Biochemist: The target is an ACT domain-containing protein from unclassified archaea, possibly one domain of it.

Target sequence: MAKGFSIDKDKIIKILKDSAISAYTDVVCLSVAKNINSIALFKKFVSEIENPNDVIINSLGKTTITMLLHEKLLEKAKNVFSKEIRDINVKTGAIFLKCRKEVNTTPGITAYLSSLFADKNVAIYEMISTYTDYVIVINEKETFRMASYIKKSLGC

Starting binder: SSLKKKFLDLILDVNGTVTLMNRLDGDDFEIDVKVDFDDDDYDEDLDKKIKKAAKELEEEIKNQ

In silico complex, binder last:
């Protein structure tokens, strides 16, 4: 009876069906070493941002600060963070899913979302989630095609 | 703004990982924050302050 085991795709699609899906291009992903100096620089950087929509994600880990920014902020970020920068990914896009609460406790969600990108042979650079939101960072050129595919797959 | 500075100071006090997402969906703006404290460092008061500060900042931005 080992064959026939499968993820309940219909349940997962039902949970994801009401998700708000947005897609953005012209974003960059920046990783910065986290230390006393870079924390001060981070506070300065964020305080100087006029449009909050230009900073999409801040992930403050133990050793790294990761930011997803509108590309127009890249040069400012380079100037502020300087040698603390660990990595920069340009020519990226981001897909946001704002999901219902059940997503937070349903382990098959991430696997299902990832499978949609595999279906189209699209590499995921980053997949970041909070309790109910997913942000999936991919090549800029694939972003709108993948957003459309996700919407179709979910019946949005 | 002073709410932004207060919020930043709070999340930087977390012993653990903080993930922030700003939703950029037309006229709707939301700040979603997830706080993962390190083992044995859970601080319920700090967690509540962060969630409250995030909501206050969210409302400030919506009213701009």
């Amino acid at each position: 009876m080992a064959k026939g085991f499968s993820i309940d795709k219909d349940k997962i699609i039902k949970i994801l069906k009401d998700s708000a899906i947005s897609a953005y291009t012209d974003v960059v992903c920046l990783s910065v070493a986290k230390n006393i100096n870079s924390i001060a620089l981070f506070k300065k950087f964020v305080s100087e941002i006029e449009n909050p929509n230009d900073v999409i994600i801040n992930s403050l880990g133990k050793t790294t600060i990761t930011m997803l920014l509108h590309e127009k902020l890249l040069e400012k970020a380079k100037n502020v963070f300087s040698k603390e920068i660990r990595d920069i990914n340009v020519k990226t896009g981001a897909i946001f899913l704002k999901c219902r609460k059940e997503v937070n406790t349903t382990p098959g969600i991430t696997a299902y979302l990832s499978s949609l990108f595999a279906d189209k042979n699209v590499a995921i650079y980053e997949m970041i989630s909070t309790y109910t939101d997913y942000v999936i960072v991919i090549n800029e050129k694939e972003t709108f095609r993948m957003a459309s595919y996700i919407k179709k797959s979910l019946g949005c | 703004s002073s709410l932004k500075k207060k919020f930043l100071d709070l999340i930087l006090d977390v012993n653990g990982t903080v993930t922030l997402m700003n939703r950029l969906d037309g006229d709707d703006f939301e700040i979603d924050v997830k706080v993962d404290f390190d083992d044995d460092d859970y601080d319920e008061d700090l967690d509540k302050k962060i969630k409250k500060a995030a909501k206050e900042l969210e409302e400030e931005i919506k009213n701009q």

Structural biologist: Every structure and effect described here comes from a computer model's assessment of the interface, not from measurement.

Biochemist: The first round makes Thr19→Ile and Leu24→Phe in the binder's first strand. Thr19 rests against the target's Thr130, and Leu24 against its Asn53. What happens?

Structural biologist: Computed binding goes up, and this becomes the reference. Ile19 meets the target's Ile128, while Phe24 spans its Pro52 and Asn53. Added nonpolar contact probably helps, though either replacement could be responsible.

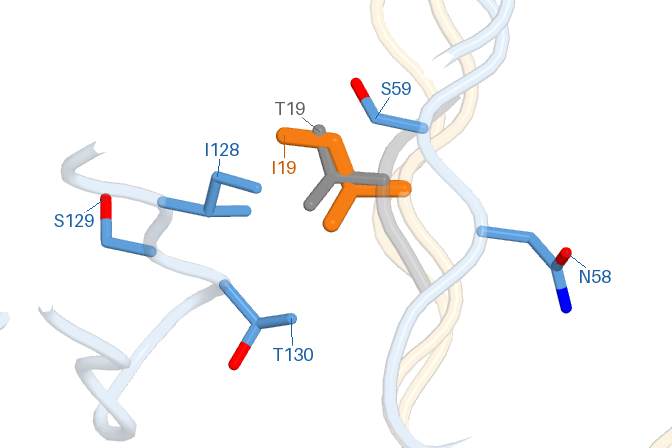
Thr19→Ile near target Ile128 and Thr130, with the old side chain gray, the new one orange and target residues blue. Each close-up shows one of several predicted models, with close polar atoms joined by dashes; the description keeps to bonds found in a majority of the models.

Biochemist: Next come Phe24→Gln, at the ring touching target Pro52 and Asn53, and Asp38→Glu, at a loop residue salt-bridged to target Lys62.

Structural biologist: The ranking hardly moves, so the reference stays. Gln24 gives up Pro52 but hydrogen-bonds to Asn53, and Glu38 keeps the salt bridge. A polar contact may compensate for the lost nonpolar one.

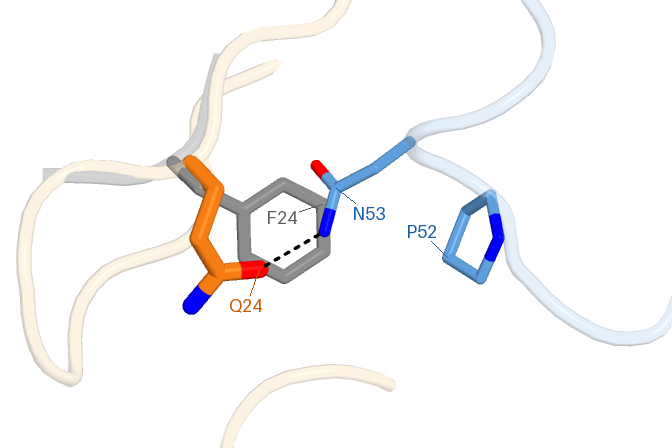
Phe24→Gln beside target Pro52 and Asn53.

Biochemist: What about Asp32→Leu in the second strand? The aspartate hydrogen-bonds to the target's Thr130 but lies near its Asp133, another negative charge.

Structural biologist: The calculation has no real preference, and Asp32 remains. Leucine leans on Asp133 and loses the bond to Thr130. Relief from repulsion may roughly offset that loss.

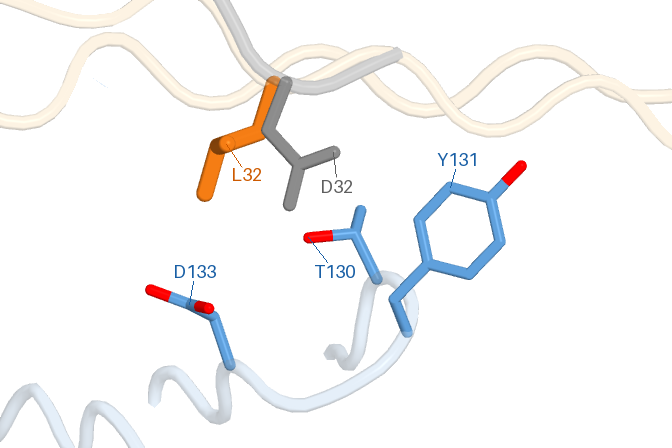
Asp32→Leu among target Thr130, Tyr131 and Asp133.

Biochemist: Now Leu12→Asp with Val18→Tyr. Leu12, in the first helix, contacts target Ile39, Phe42 and Lys43. Val18 touches target Leu60 and pairs with its backbone.

Structural biologist: This variant is far less likely to bind, by the model, and is dropped. It has no reliable placement on the target. A charge against a greasy patch would be costly, and tyrosine might crowd the strand pairing, but I cannot separate the two.

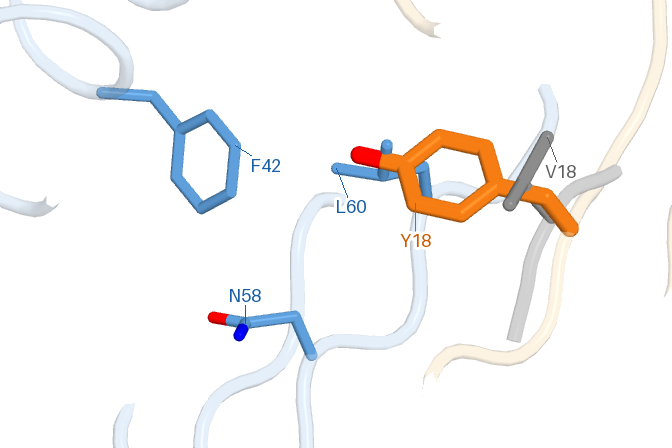
Val18→Tyr overlaid on the reference pose, with target Phe42, Asn58 and Leu60.

Biochemist: And Asp38→Glu alone, at the salt bridge to target Lys62?

Structural biologist: Computed binding is essentially level, so the reference holds. Glutamate preserves the bridge and also lies against the lysine. This loop seems to accept either length of acid, which suggests Phe24→Gln was roughly neutral too.

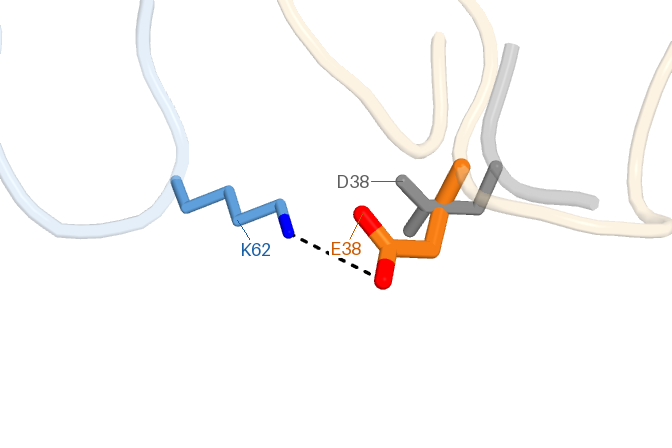
Asp38→Glu facing target Lys62.

Biochemist: Take Arg23→Phe with Lys34→Pro. Arg23 touches the target's Phe96 and its like-charged Lys98. Lys34, in the second strand, lies along target Thr130 and Tyr131.

Structural biologist: The pair is strongly disfavored by the calculation and discarded, with no trustworthy complex to inspect. Proline lacks a backbone amide hydrogen and fits strands poorly, so it is a plausible cause, although the phenylalanine may contribute.

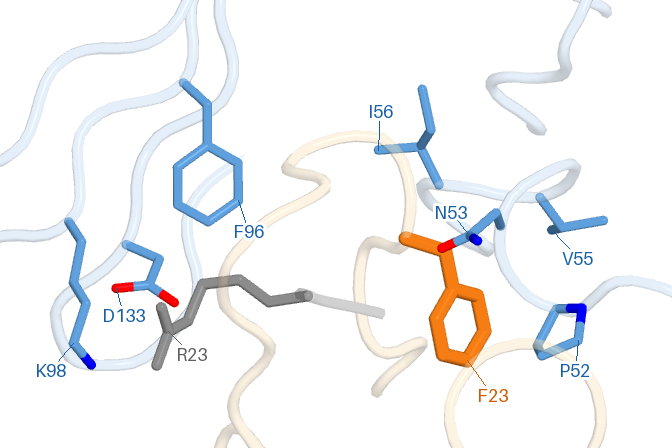
Arg23→Phe superimposed on the reference pose, near target Phe96, Lys98 and Asp133.

Biochemist: Asp9, in the first helix, forms a salt bridge with target Lys43. How does Asp9→Gly fare?

Structural biologist: It ranks far worse, and Asp9 is kept. The model cannot settle on a binding arrangement. Glycine removes the charge pair and tends to loosen helices, so this single replacement may undermine both a contact and the structure supporting it.

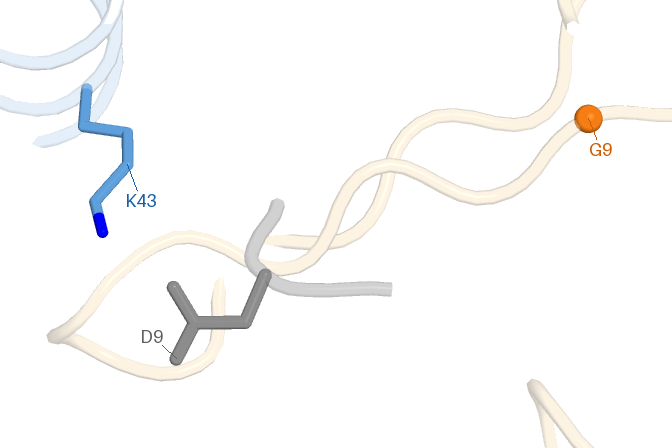
Asp9→Gly laid onto the reference pose, opposite target Lys43.

Biochemist: Then Ile19→Phe and Phe29→Ile. Ile19 sits against target Ile128, and Phe29, in the second strand, against target Pro52.

Structural biologist: Computed binding falls steeply, so neither is adopted. The pose is too uncertain for reading contacts. A ring may be too bulky at 19, or isoleucine too short to cover the proline from 29.

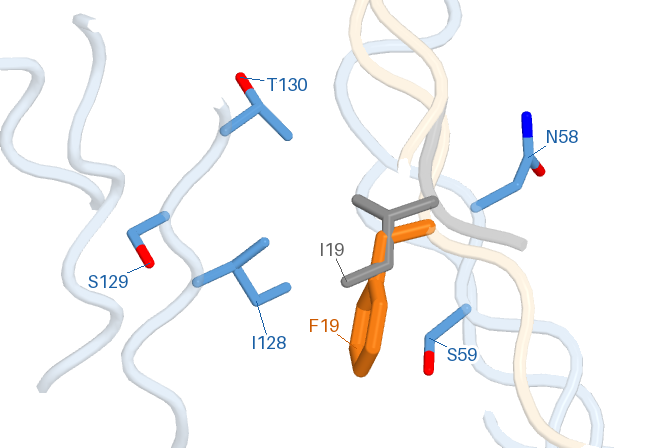
Ile19→Phe near target Asn58, Ser59, Ile128 and Thr130.

Biochemist: What do Lys4→Asn and Leu12→Ile do to the first helix? Lys4 touches target Val46 and hydrogen-bonds to the backbone of Val46 and Ile49. Leu12 covers target Ile39, Phe42 and Lys43.

Structural biologist: The design ranks worse and is set aside. Asn4 makes no lasting contact, and Ile12 misses Phe42. Elsewhere, the binder's Val18, Phe24 and Asp32 lose packing against target Leu60, Pro52 and Thr130, respectively. Asparagine is probably too short to anchor the helix, though both replacements may matter.

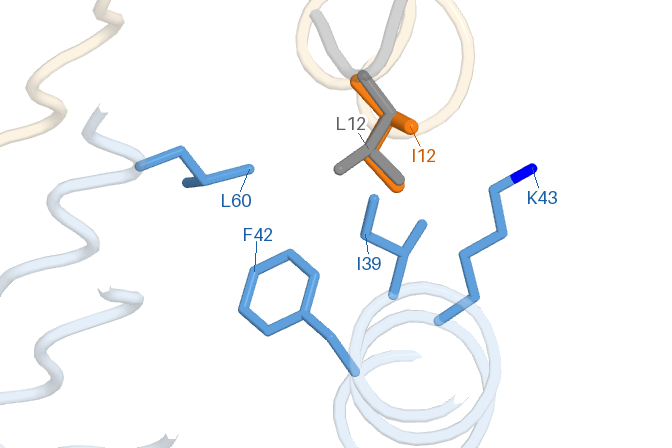
Leu12→Ile with target Ile39, Phe42, Lys43 and Leu60.

Biochemist: Consider Ile11→Trp with Glu30→Asp. Ile11 reaches from the helix to target Leu60, while Glu30, on the second strand, only grazes target Lys98 in the reference.

Structural biologist: The model finds binding much less likely and offers no dependable pose, so the reference stands. Tryptophan could overfill the space beside Leu60, and the shorter acid might fall short of Lys98. Neither explanation is isolated.

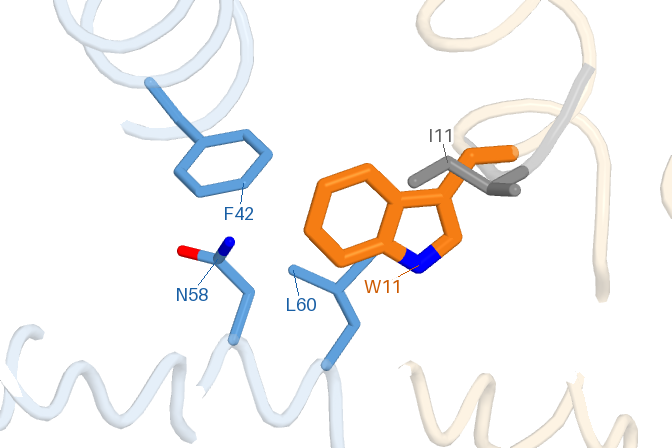
Ile11→Trp overlaid on the reference pose, beside target Phe42, Asn58 and Leu60.

Biochemist: Leu20 touches the target's Asn58 and pairs with its backbone. What does Leu20→Val do?

Structural biologist: It is favored by the calculation and joins the reference. Val20 keeps the backbone hydrogen bonding but no longer packs against Asn58, so added contact cannot explain the gain. Valine's preference for strands may steady the paired edge.

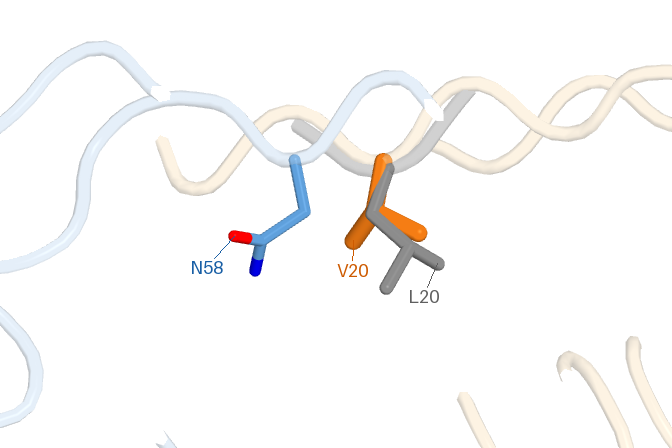
Leu20→Val next to target Asn58.

Biochemist: Now Val20→Ala with Glu30→Pro. Val20 has that backbone link to target Asn58. In this reference, Glu30 forms a salt bridge with target Lys98, close to the like-charged Asp133.

Structural biologist: Computed binding drops sharply, no convincing complex emerges, and both are rejected. Alanine supports strands less well than valine, while proline removes the charge and interrupts backbone bonding. Either could destabilize the binder's sheet.

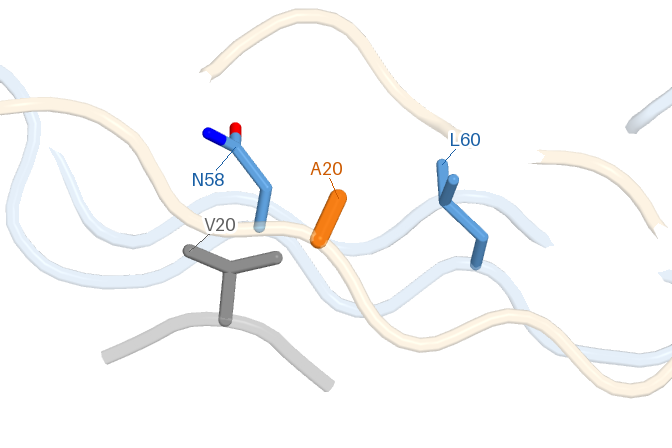
Val20→Ala superimposed on the reference pose, with target Asn58 and Leu60.

Biochemist: And Arg23→Lys, where the arginine lies against target Phe96 and the positive Lys98?

Structural biologist: It ranks about the same, leaving Arg23 in place. The lysine instead forms a salt bridge with the target's Asp133. That new charge pair may simply balance the packing given up.

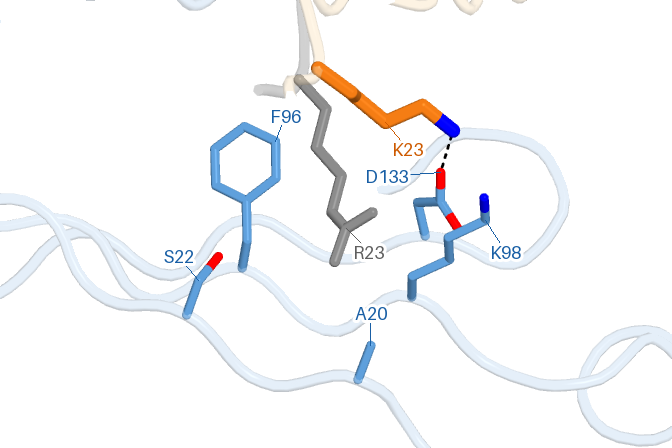
Arg23→Lys near target Phe96, Lys98 and Asp133.

Biochemist: Next are Phe24→Tyr and Val35→Asn. Phe24 contacts target Pro52 and Asn53, and Val35, in the second strand, just brushes target Tyr131.

Structural biologist: The calculation disfavors them, so neither carries forward. Tyr24 retains only Asn53, and Asn35 has no stable contact. The binder's Asp32 also loses its hydrogen bond to target Thr130, and Lys34 its contact with Tyr131. Since glutamine seemed tolerated at 24, I suspect Asn35 unsettles the second strand, but that is unproven.

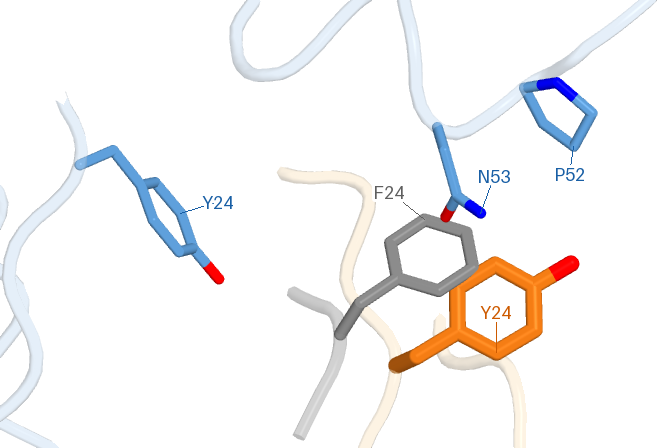
Phe24→Tyr beside the target's Tyr24, Pro52 and Asn53.

Biochemist: What about Leu12→Thr with Lys49→Gln? Leu12 meets target Ile39, Phe42 and Lys43, whereas Lys49, in the second helix, has no consistent target contact.

Structural biologist: This design is more likely to bind, by the model, and becomes the reference. Thr12 keeps all three partners, Gln49 stays off the interface, and the binder's Leu8 gains contact with target Lys43. The smaller threonine may let the helix settle closer, though an indirect effect of Gln49 remains possible.

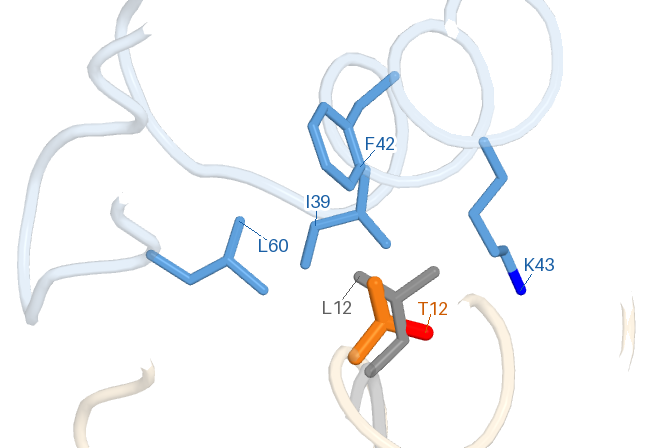
Leu12→Thr against target Ile39, Phe42, Lys43 and Leu60.

Biochemist: Then Lys4→Arg and Phe29→Leu. Lys4 bonds to the backbone of target Val46 and Ile49 and touches Val46 and Ser47. Phe29 rests on target Pro52.

Structural biologist: Computed binding goes down, and the reference is unchanged. Arg4 adds a hydrogen bond to the Ser47 backbone but stops packing against Val46, while Leu29 loses Pro52. Both variants lacking Phe29 fare poorly, hinting that its ring matters, though each carries another replacement.

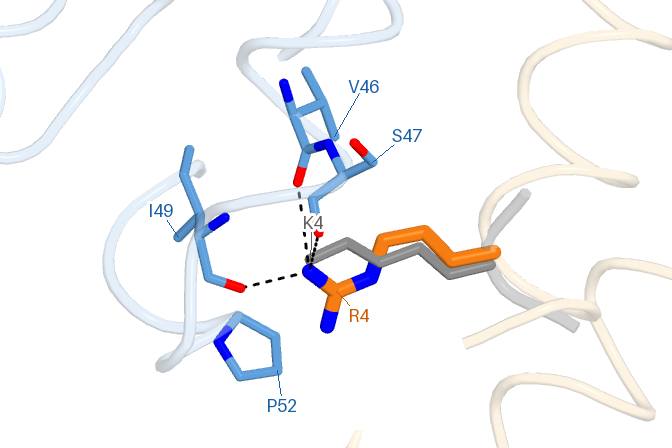
Lys4→Arg with target Val46, Ser47, Ile49 and Pro52.

Biochemist: How about Phe24→His with Lys34→Phe? Here Phe24 touches target Asn53 and hydrogen-bonds through its backbone to the target's Tyr24. Lys34 lies on target Thr130 and Tyr131.

Structural biologist: The ranking is much the same, so neither is kept. His24 retains Asn53 without the hydrogen bond, and Phe34 keeps both partners. The binder's Thr17 loses target Gly61, and Asp32 loses Thr130. Those contacts may be dispensable, or their loss offset.

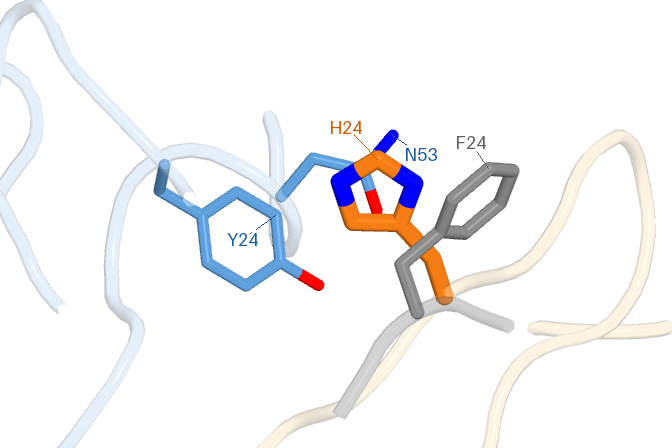
Phe24→His near the target's Tyr24 and Asn53.

Biochemist: Which design is best overall?

Structural biologist: The one carrying Leu12→Thr, Thr19→Ile, Leu20→Val, Leu24→Phe and Lys49→Gln. It ranks far better than the start, with a confidently predicted interface.

Final binder: SSLKKKFLDLITDVNGTVIVMNRFDGDDFEIDVKVDFDDDDYDEDLDKQIKKAAKELEEEIKNQ

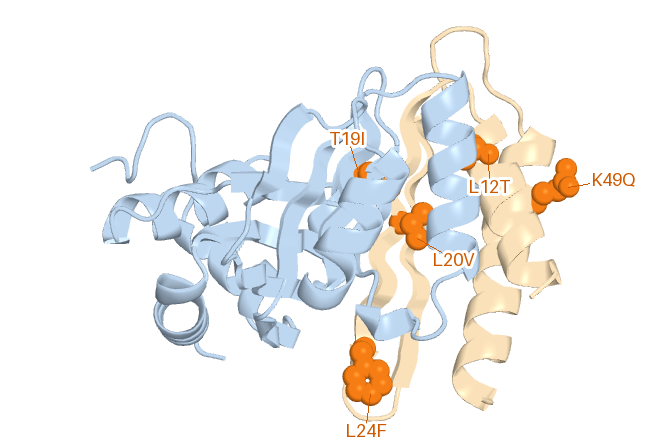
The final complex, with the target pale blue, the binder pale orange and side chains that differ from the start as orange spheres.

Biochemist: So what does this target want from a binder?

Structural biologist: The predictions favor a strand whose positions 18, 20 and 22 pair with the backbone of target Leu60, Asn58 and Ile56. Valine is preferred over leucine at 20, the only gain traced to a single replacement. Ile19 and the never-varied Met21 supply nonpolar contact around target Ile128 and Thr130, and a ring at 29 appears to suit Pro52.

Alongside, the predictions favor a helix with lysine at 4 reaching the target's backbone, an acid at 9 for its Lys43, aliphatic residues at 8 and 11, and a compact, uncharged residue such as threonine at 12. There seems to be latitude at binder positions 23, 24, 32, 34 and 38.

The clearest thing to avoid is glycine at 9. On evidence from paired replacements only, the predictions also discourage proline in the second strand, large rings at 11, 18 or 19, an acid at 12, and asparagine at 4 or 35.